The target is photosystem II extrinsic protein V from Cyanothece sp.

Target sequence: AQLDATTRTVALNDQGKNITLSRRQVEDGQRLFNEACASCHAGGITKTNPSLDLSPETLALATPRRDSVAGLVDYMKDPTTYDGEDSIAEIHPSIKSADIYPKMRNLSEQDLTAIAGYILVQPKVQGEKWGGGKIYF

The binder is a nanobody, starting from: EVQLVESGGGLVQPGGSLTLSCAASGFTYPPDWMAWYRQAPGKKRELVAYISINGYTIYMKSVKGRFTISRDNAKNSVYLQMNSLRAEDTAVYYCAAFLYRDGDLYWGQGTLVTVSS

Backbone model:
Amino acid sequence: AQLDATTRTVALNDQGKNITLSRRQVEDGQRLFNEACASCHAGGITKTNPSLDLSPETLALATPRRDSVAGLVDYMKDPTTYDGEDSIAEIHPSIKSADIYPKMRNLSEQDLTAIAGYILVQPKVQGEKWGGGKIYF
Amino acid sequence: EVQLVESGGGLVQPGGSLTLSCAASGFTYPPDWMAWYRQAPGKKRELVAYISINGYTIYMKSVKGRFTISRDNAKNSVYLQMNSLRAEDTAVYYCAAFLYRDGDLYWGQGTLVTVSS
């Protein structure tokens, strides 16, 4: 894998700031993603709603945008519908709903950052193999 | 073994109503959420509505105000009341249940709803 510093540099927020994740952060993110997320999101898909995958294009068009560390961390704390109008913490694992979704318990801010980093790195490593693809009309 | 069985589909005129039912069996624990999906010919299966174990509901935009999802946790059953039906609601409707502990999504066989004059 081509996991150099450029590959590990991802958007920190939606205001143009970047962050370069350490190799350790990406490795920790992979482990945590596999433990808490991969049952539905392996390969960047969304098993329960295939039209909304973890590709950069899908994340960028969410409201608020989810194509940054801050955007994904916010989602993992209190997830919303794609248009941002409603909380979905009752149906999507999160910090807010960790009482129902115990794999989310005890995930620190550092852990959420690592998961977000792993997600954002994958399209740079795997290209279009990350995510489910879209049907053109 | 887990089974989801839908019923209540049929032919109905535009503006009409139908109630879909889904009986779930074989679950040791209540599903974390249950949902209705639909699939029209030539289209991808799409989510219609979710209901959480606590009764919280989320609807796709085109059905808000016309459809109501409800759940009986004691029976592991979910219902979809469909009002003001339109031709574009024609689809096979599928009941689904999700168990977070296993990462498992279970599907019913589907029930056909046809909205036509």
């Amino acid at each position: 894998a081509q996991l150099d510093a450029t590959t590990r540099t991802v958007a920190l927020n939606d205001q143009g700031k970047n962050i370069t994740l350490s190799r350790r952060q990406v490795e920790d993110g992979q482990r945590l993603f596999n433990e808490a997320c991969a049952s539905c999101h392996a390969g960047g898909i969304t098993k329960t709603n295939p039209s909304l995958d973890l590709s950069p294009e899908t994340l960028a068009l969410a409201t608020p945008r989810r194509d940054s560390v801050a955007g994904l961390v916010d989602y993992m704390k209190d997830p919303t519908t794609y248009d941002g109008e409603d909380s979905i913490a009752e149906i999507h694992p999160s910090i807010k709903s960790a009482d129902i979704y115990p794999k989310m318990r005890n995930l620190s801010e550092q852990d959420l950052t690592a998961i977000a980093g792993y997600i954002l790195v994958q399209p740079k490593v795997q290209g279009e193999k990350w995510g489910g693809g879209k049907i053109y009309f | 073994e887990v089974q989801l069985v839908e019923s209540g589909g049929g032919l109905v005129q535009p503006g009409g109503s139908l109630t879909l039912s889904c009986a779930a069996s074989g679950f040791t624990y209540p599903p974390d959420w249950m949902a209705w999906y639909r699939q029209a010919p030539g289209k991808k299966r799409e989510l219609v509505a979710y209901i959480s174990i606590n009764g919280y509901t989320i609807y796709m935009k085109s059905v808000k105000g016309r459809f109501t999802i409800s759940r009986d946790n004691a029976k592991n059953s979910v219902y979809l009341q469909m009002n003001s039906l339109r031709a574009e609601d024609t689809a096979v409707y599928y009941c689904a249940a999700f168990l977070y502990r296993d990462g498992d999504l279970y599907w019913g066989q589907g029930t056909l709803v046809t909205v036509s004059s």

The target site combines loop residues, including K47, T48, E90, I91, P93 and Y101, with helical ones such as S39, C40 and K103. Numbering is sequential along each chain, not by an antibody scheme, and residues below are the binder's unless marked as the target's. All structures and outcomes here are computed, not measured. Each round edits the template, the best design so far.

Round 1: What does W33L+N54G+Y100F do? W33 lies against target T48 and I91, N54 hydrogen-bonds to target E90, and Y100 touches target P93, Y101 and K103.

Result: The design is predicted to bind much more weakly. It has no reliable modelled placement, so contacts cannot explain the loss.

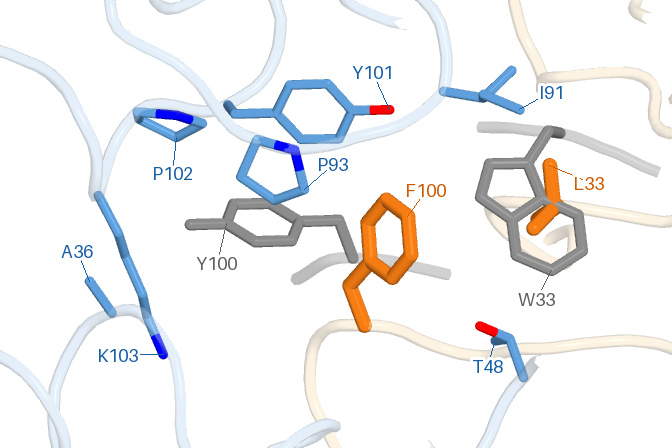
Y100F and W33L, old side chains gray and new ones orange, near target T48, I91 and Y101 in blue. The close-ups each come from a single predicted structure, whose polar contacts are dashed; a bond that most other predictions lack is treated as absent in the text.

Round 2: How does T57A+R101Y fare? T57 has no lasting contact, and R101 grazes target K103.

Result: Predicted binding is about unchanged, and the template stays. Neither new side chain engages the target, which may explain the tolerance.

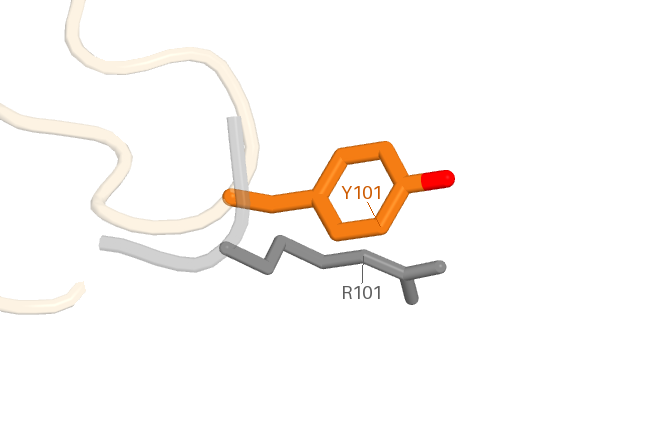
R101Y, with no target residue near enough to draw.

Round 3: What about Y56S+T57A? In CDR2, Y56 rests on target E90, while T57 makes no stable contact.

Result: This design outperforms the template in silico and replaces it. S56 hydrogen-bonds to target E90, while N54 stops doing so. A small hydroxyl side chain may suit that carboxylate, though neither edit is tested alone.

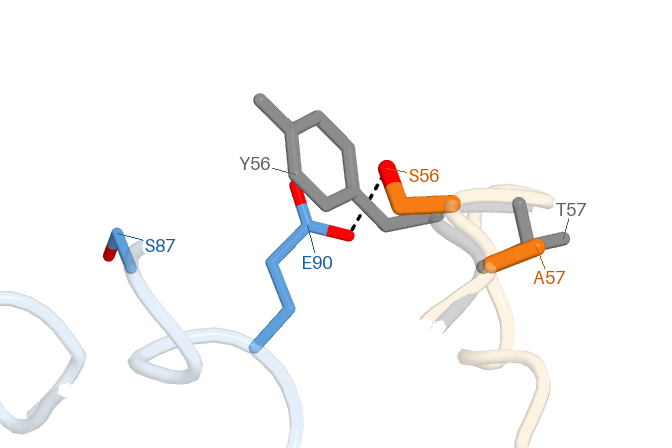
Y56S and T57A beside target S87 and E90.

Round 4: What follows from W33V+Y50T+S56R? W33 touches target T48 and, like Y50, target I91; S56 bonds to target E90.

Result: The design comes out level in silico and is set aside. V33 keeps target I91, T50 only brushes it, and R56 hydrogen-bonds to the backbone of target S87. New framework contacts from K44 and L47 may offset the lost aromatic packing.

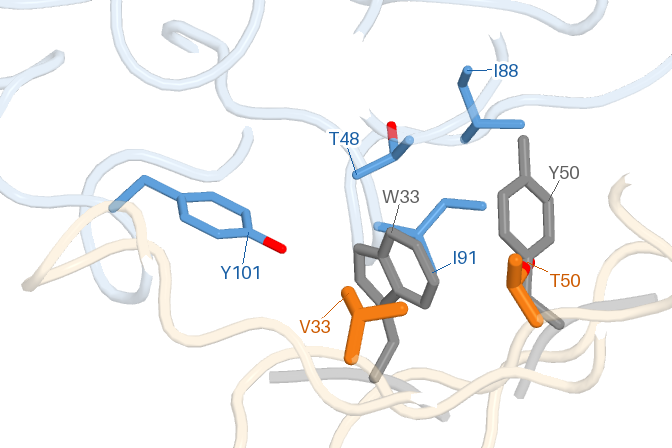
W33V and Y50T near target T48, I88 and I91.

Round 5: What does S56Y+Y100W change? S56 bonds to target E90, and Y100 meets target P93, Y101 and K103.

Result: Predicted binding holds about steady, so the template remains. In a shifted pose, Y56 bonds to the backbone of target S87, while W100 reaches target C40 and bonds to target Y101 but leaves target K103. The larger rings seem to trade one set of contacts for another.

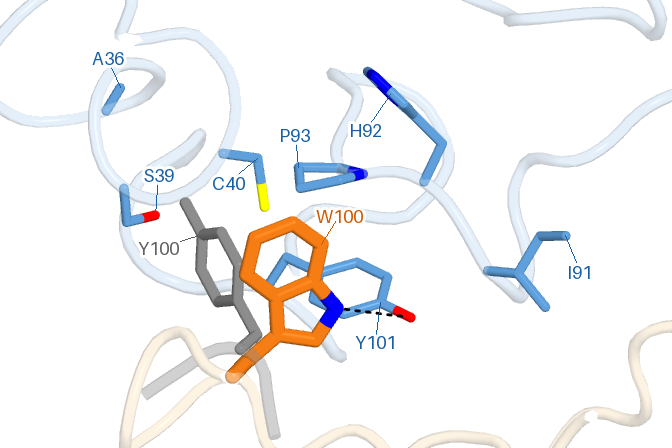
Y100W among target C40, P93 and Y101.

Round 6: How does N54G+Y100I+R101Y compare? N54 leans on target E90, Y100 spans target P93, Y101 and K103, and R101 has no regular partner.

Result: It underperforms badly in silico and is dropped. I100 touches only target Y101, and neither G54 nor Y101 holds a contact. Thinner packing in both CDR2 and CDR3 is a plausible cause.

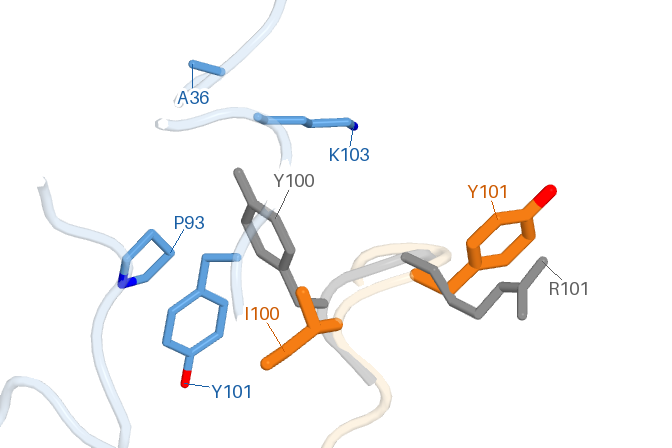
Y100I and R101Y near target P93, Y101 and K103.

Round 7: And Y50I+Y100I+R101Y? Y50 sits against target I91, with Y100 and R101 placed as before.

Result: This one roughly ties the template in silico and is not kept. I50 retains target I91, binder I100 meets target I100 and Y101, and K64 gains a salt bridge to target D83. These contacts may make up for the ring lost at position 100.

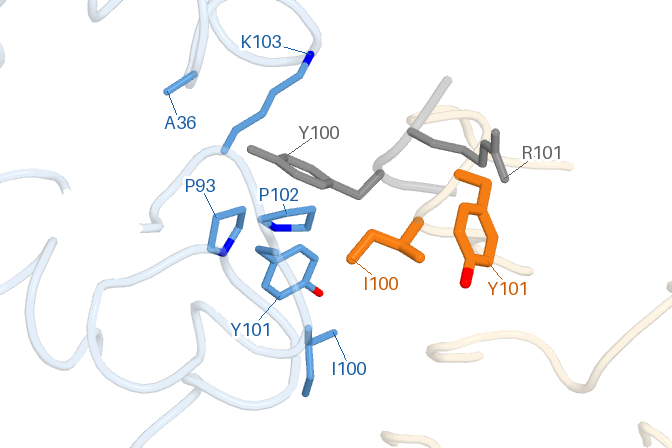
Y100I and R101Y near target I100, Y101 and P102.

Round 8: What happens with L99H+Y100I+R101Y? Of these CDR3 residues, only Y100 consistently touches the target, at P93, Y101 and K103.

Result: The design is predicted to bind much more tightly and becomes the template. The pose shifts, and I100 packs against target P93 and Y101 while its backbone bonds to target S39. Binder Y101 now covers target P93, Y101, P102 and K103, hydrogen-bonding to the backbones of target Y101 and K103. H99 has no stable contact, but since the other two edits brought no gain in rounds 6 and 7, it may help the loop present the tyrosine.

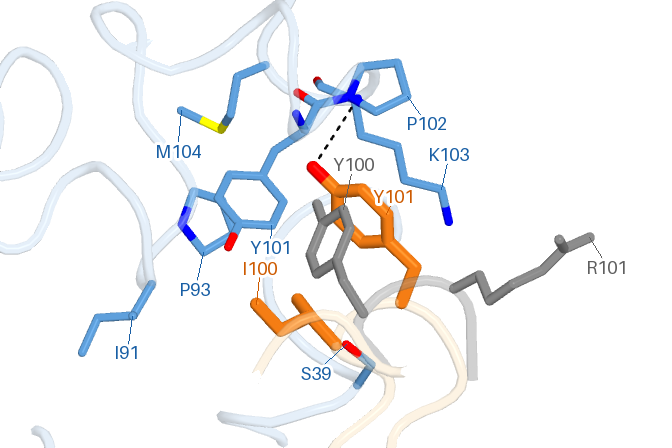
Y100I and R101Y with target S39, P93, Y101, P102 and K103.

Round 9: Where does Y50I+I53S+N54G lead? Y50 contacts target I91, I53 skims target I100, and N54 skims target E90 and I100.

Result: Outperforming in silico, this design becomes the template. I50 still meets target I91, while S53 and G54 have no lasting partners. The contacts do not explain the gain. N54G also featured in two losses, so its effect may depend on its company.

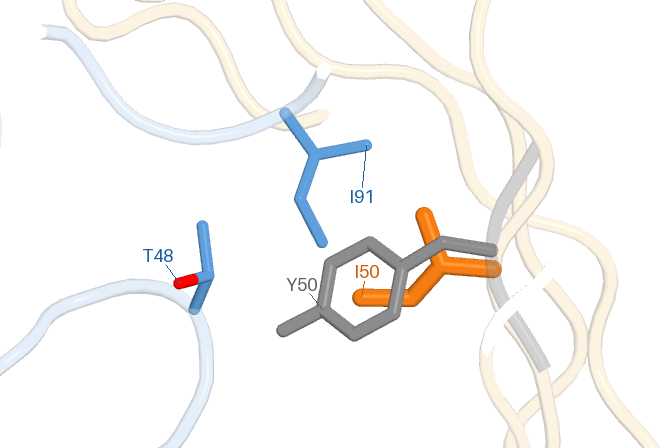
Y50I beside target T48 and I91.

Round 10: What comes of D32W+I50F+Y101K? D32 touches target Y101, I50 touches target I91, and binder Y101 covers the target patch of P93 and Y101 to K103.

Result: The variant is predicted to bind far more weakly and is discarded. The pose moves, W32 reaches target E90 and I100, and F50 keeps target I91, but K101 disengages. Losing the tyrosine's packing probably contributes, as may the added bulk elsewhere.

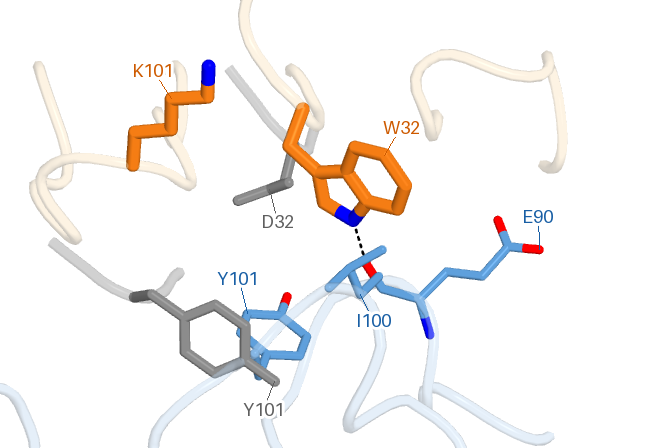
Y101K and D32W near target E90, I100 and Y101, with the old binder laid onto the new pose.

Round 11: What does F98S+G103N do? F98 nestles against target C40 and T48, and the G103 backbone bonds to target K47.

Result: The pair underperforms severely in silico and is dropped. No dependable pose emerges, so lost aromatic packing and crowding at the glycine are only guesses.

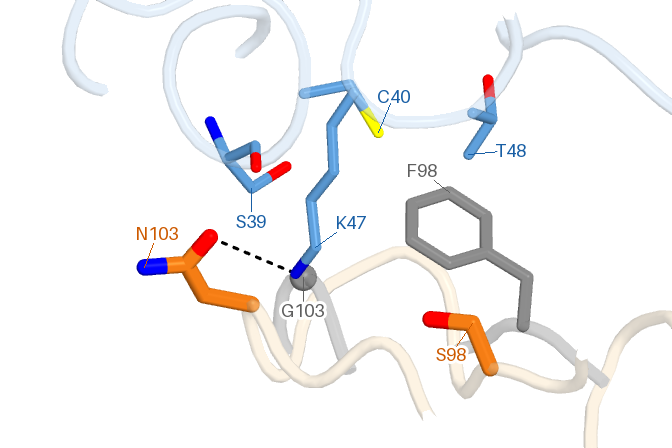
G103N and F98S near target C40, K47 and T48.

Round 12: How about W33I+S56L+Y101R? W33 contacts target T48 and I91, S56 now rests on target E90, and Y101 covers its patch.

Result: Much weaker binding is predicted, and the template stands. In a shifted pose, I33 loses target T48, L56 stays on target E90, and R101 keeps only target P102 and a backbone bond to target K103. Reduced aromatic coverage may be responsible.

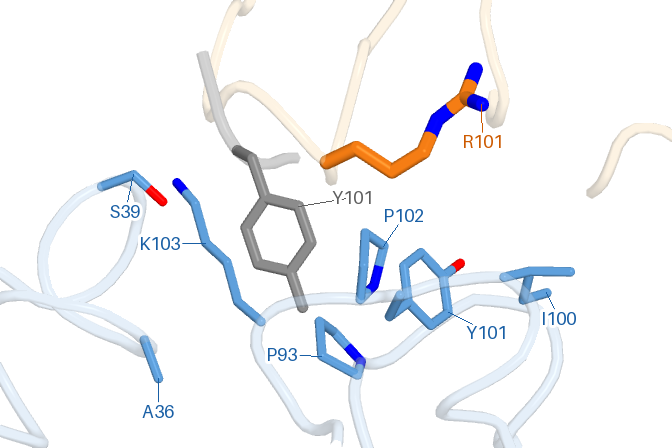
Y101R near target P93, Y101, P102 and K103.

Round 13: What is the effect of I100L+Y101W? Both old residues touch target P93 and Y101, and the tyrosine extends to target P102 and K103.

Result: The design underperforms by a wide margin in silico and is not kept. L100 reproduces the isoleucine's contacts, but W101 holds only target K103. This suggests that the larger ring fits poorly, although the edits are not separated.

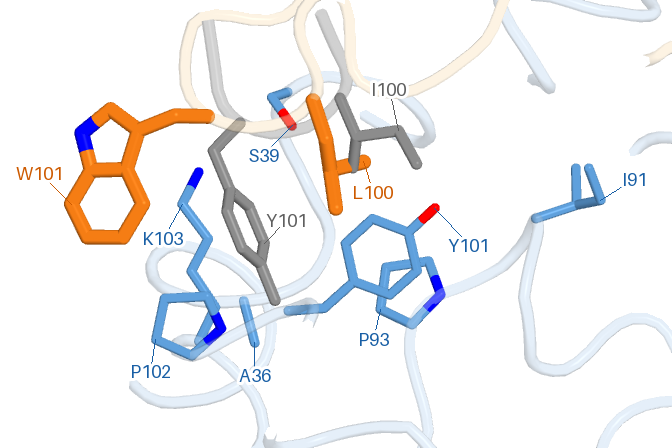
Y101W and I100L near target S39, P93 and K103.

Round 14: How does W33L+I100Y+Y101R fare? W33 meets target T48 and I91, I100 meets target S39, P93 and Y101, and binder Y101 covers its patch.

Result: It is predicted to bind more weakly, leaving the template in place. Y100 adds a bond to the backbone of target A36, but L33 loses target T48 and R101 merely grazes target S39 and K103. S52 also releases target E90. The losses apparently outweigh the new bond.

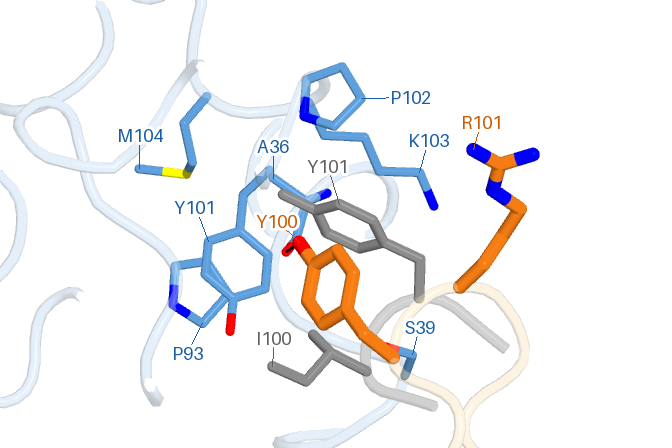
I100Y and Y101R near target A36, S39 and K103.

Round 15: What does I50Y+I100F+Y101D bring? I50 touches target I91, while I100 and Y101 share the surface around target P93.

Result: It underperforms heavily in silico and is discarded. Y50 keeps target I91 and F100 adds target C40 and I91, but D101 retains just a backbone bond to target K103. A short carboxylate probably cannot replace the ring's packing.

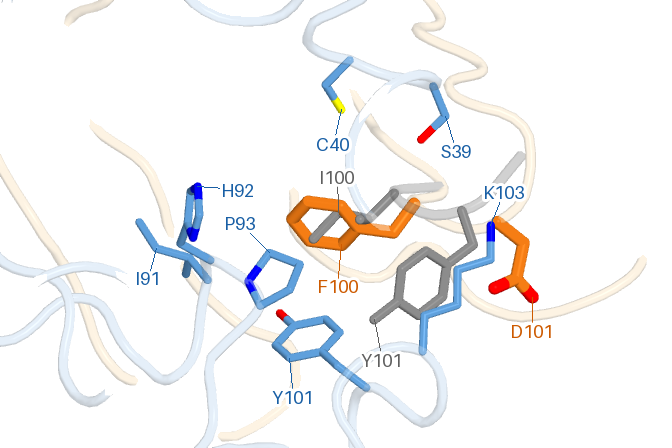
I100F and Y101D near target C40, I91, P93 and K103.

The best design is the round 9 template, predicted to bind much more tightly than the start. It carries Y50I+I53S+N54G+Y56S+T57A+L99H+Y100I+R101Y.

Final sequence: EVQLVESGGGLVQPGGSLTLSCAASGFTYPPDWMAWYRQAPGKKRELVAIISSGGSAIYMKSVKGRFTISRDNAKNSVYLQMNSLRAEDTAVYYCAAFHIYDGDLYWGQGTLVTVSS

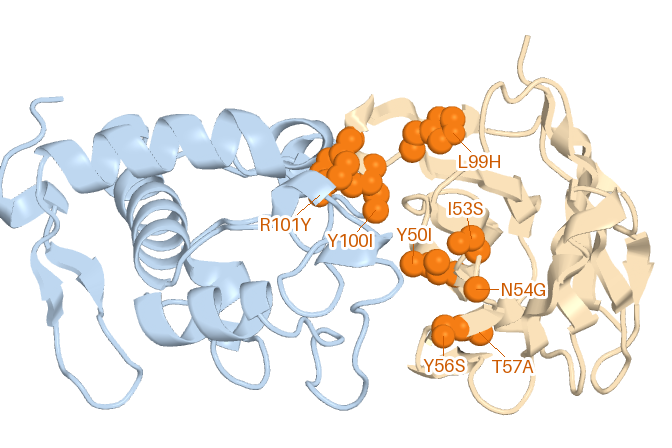
The final complex, target pale blue and binder pale orange, with side chains that differ from the start as orange spheres.

What does this target want from a binder? The predictions favor a CDR3 with H99, I100 and Y101 together, laying the tyrosine across target P93 and Y101 to K103. They favor keeping F98 and W33 against target T48, glycine at 103 beside target K47, and hydrophobic I50 and I58 on target I91. Small polar S52 and S56 flank target E90, while K61 and K64 pair with target D83 and D86.

The predictions argue against F98S+G103N and against a charged residue or tryptophan at 101 once the tyrosine is seated. Since edits always come in groups, these preferences are firmer for combinations than for single residues.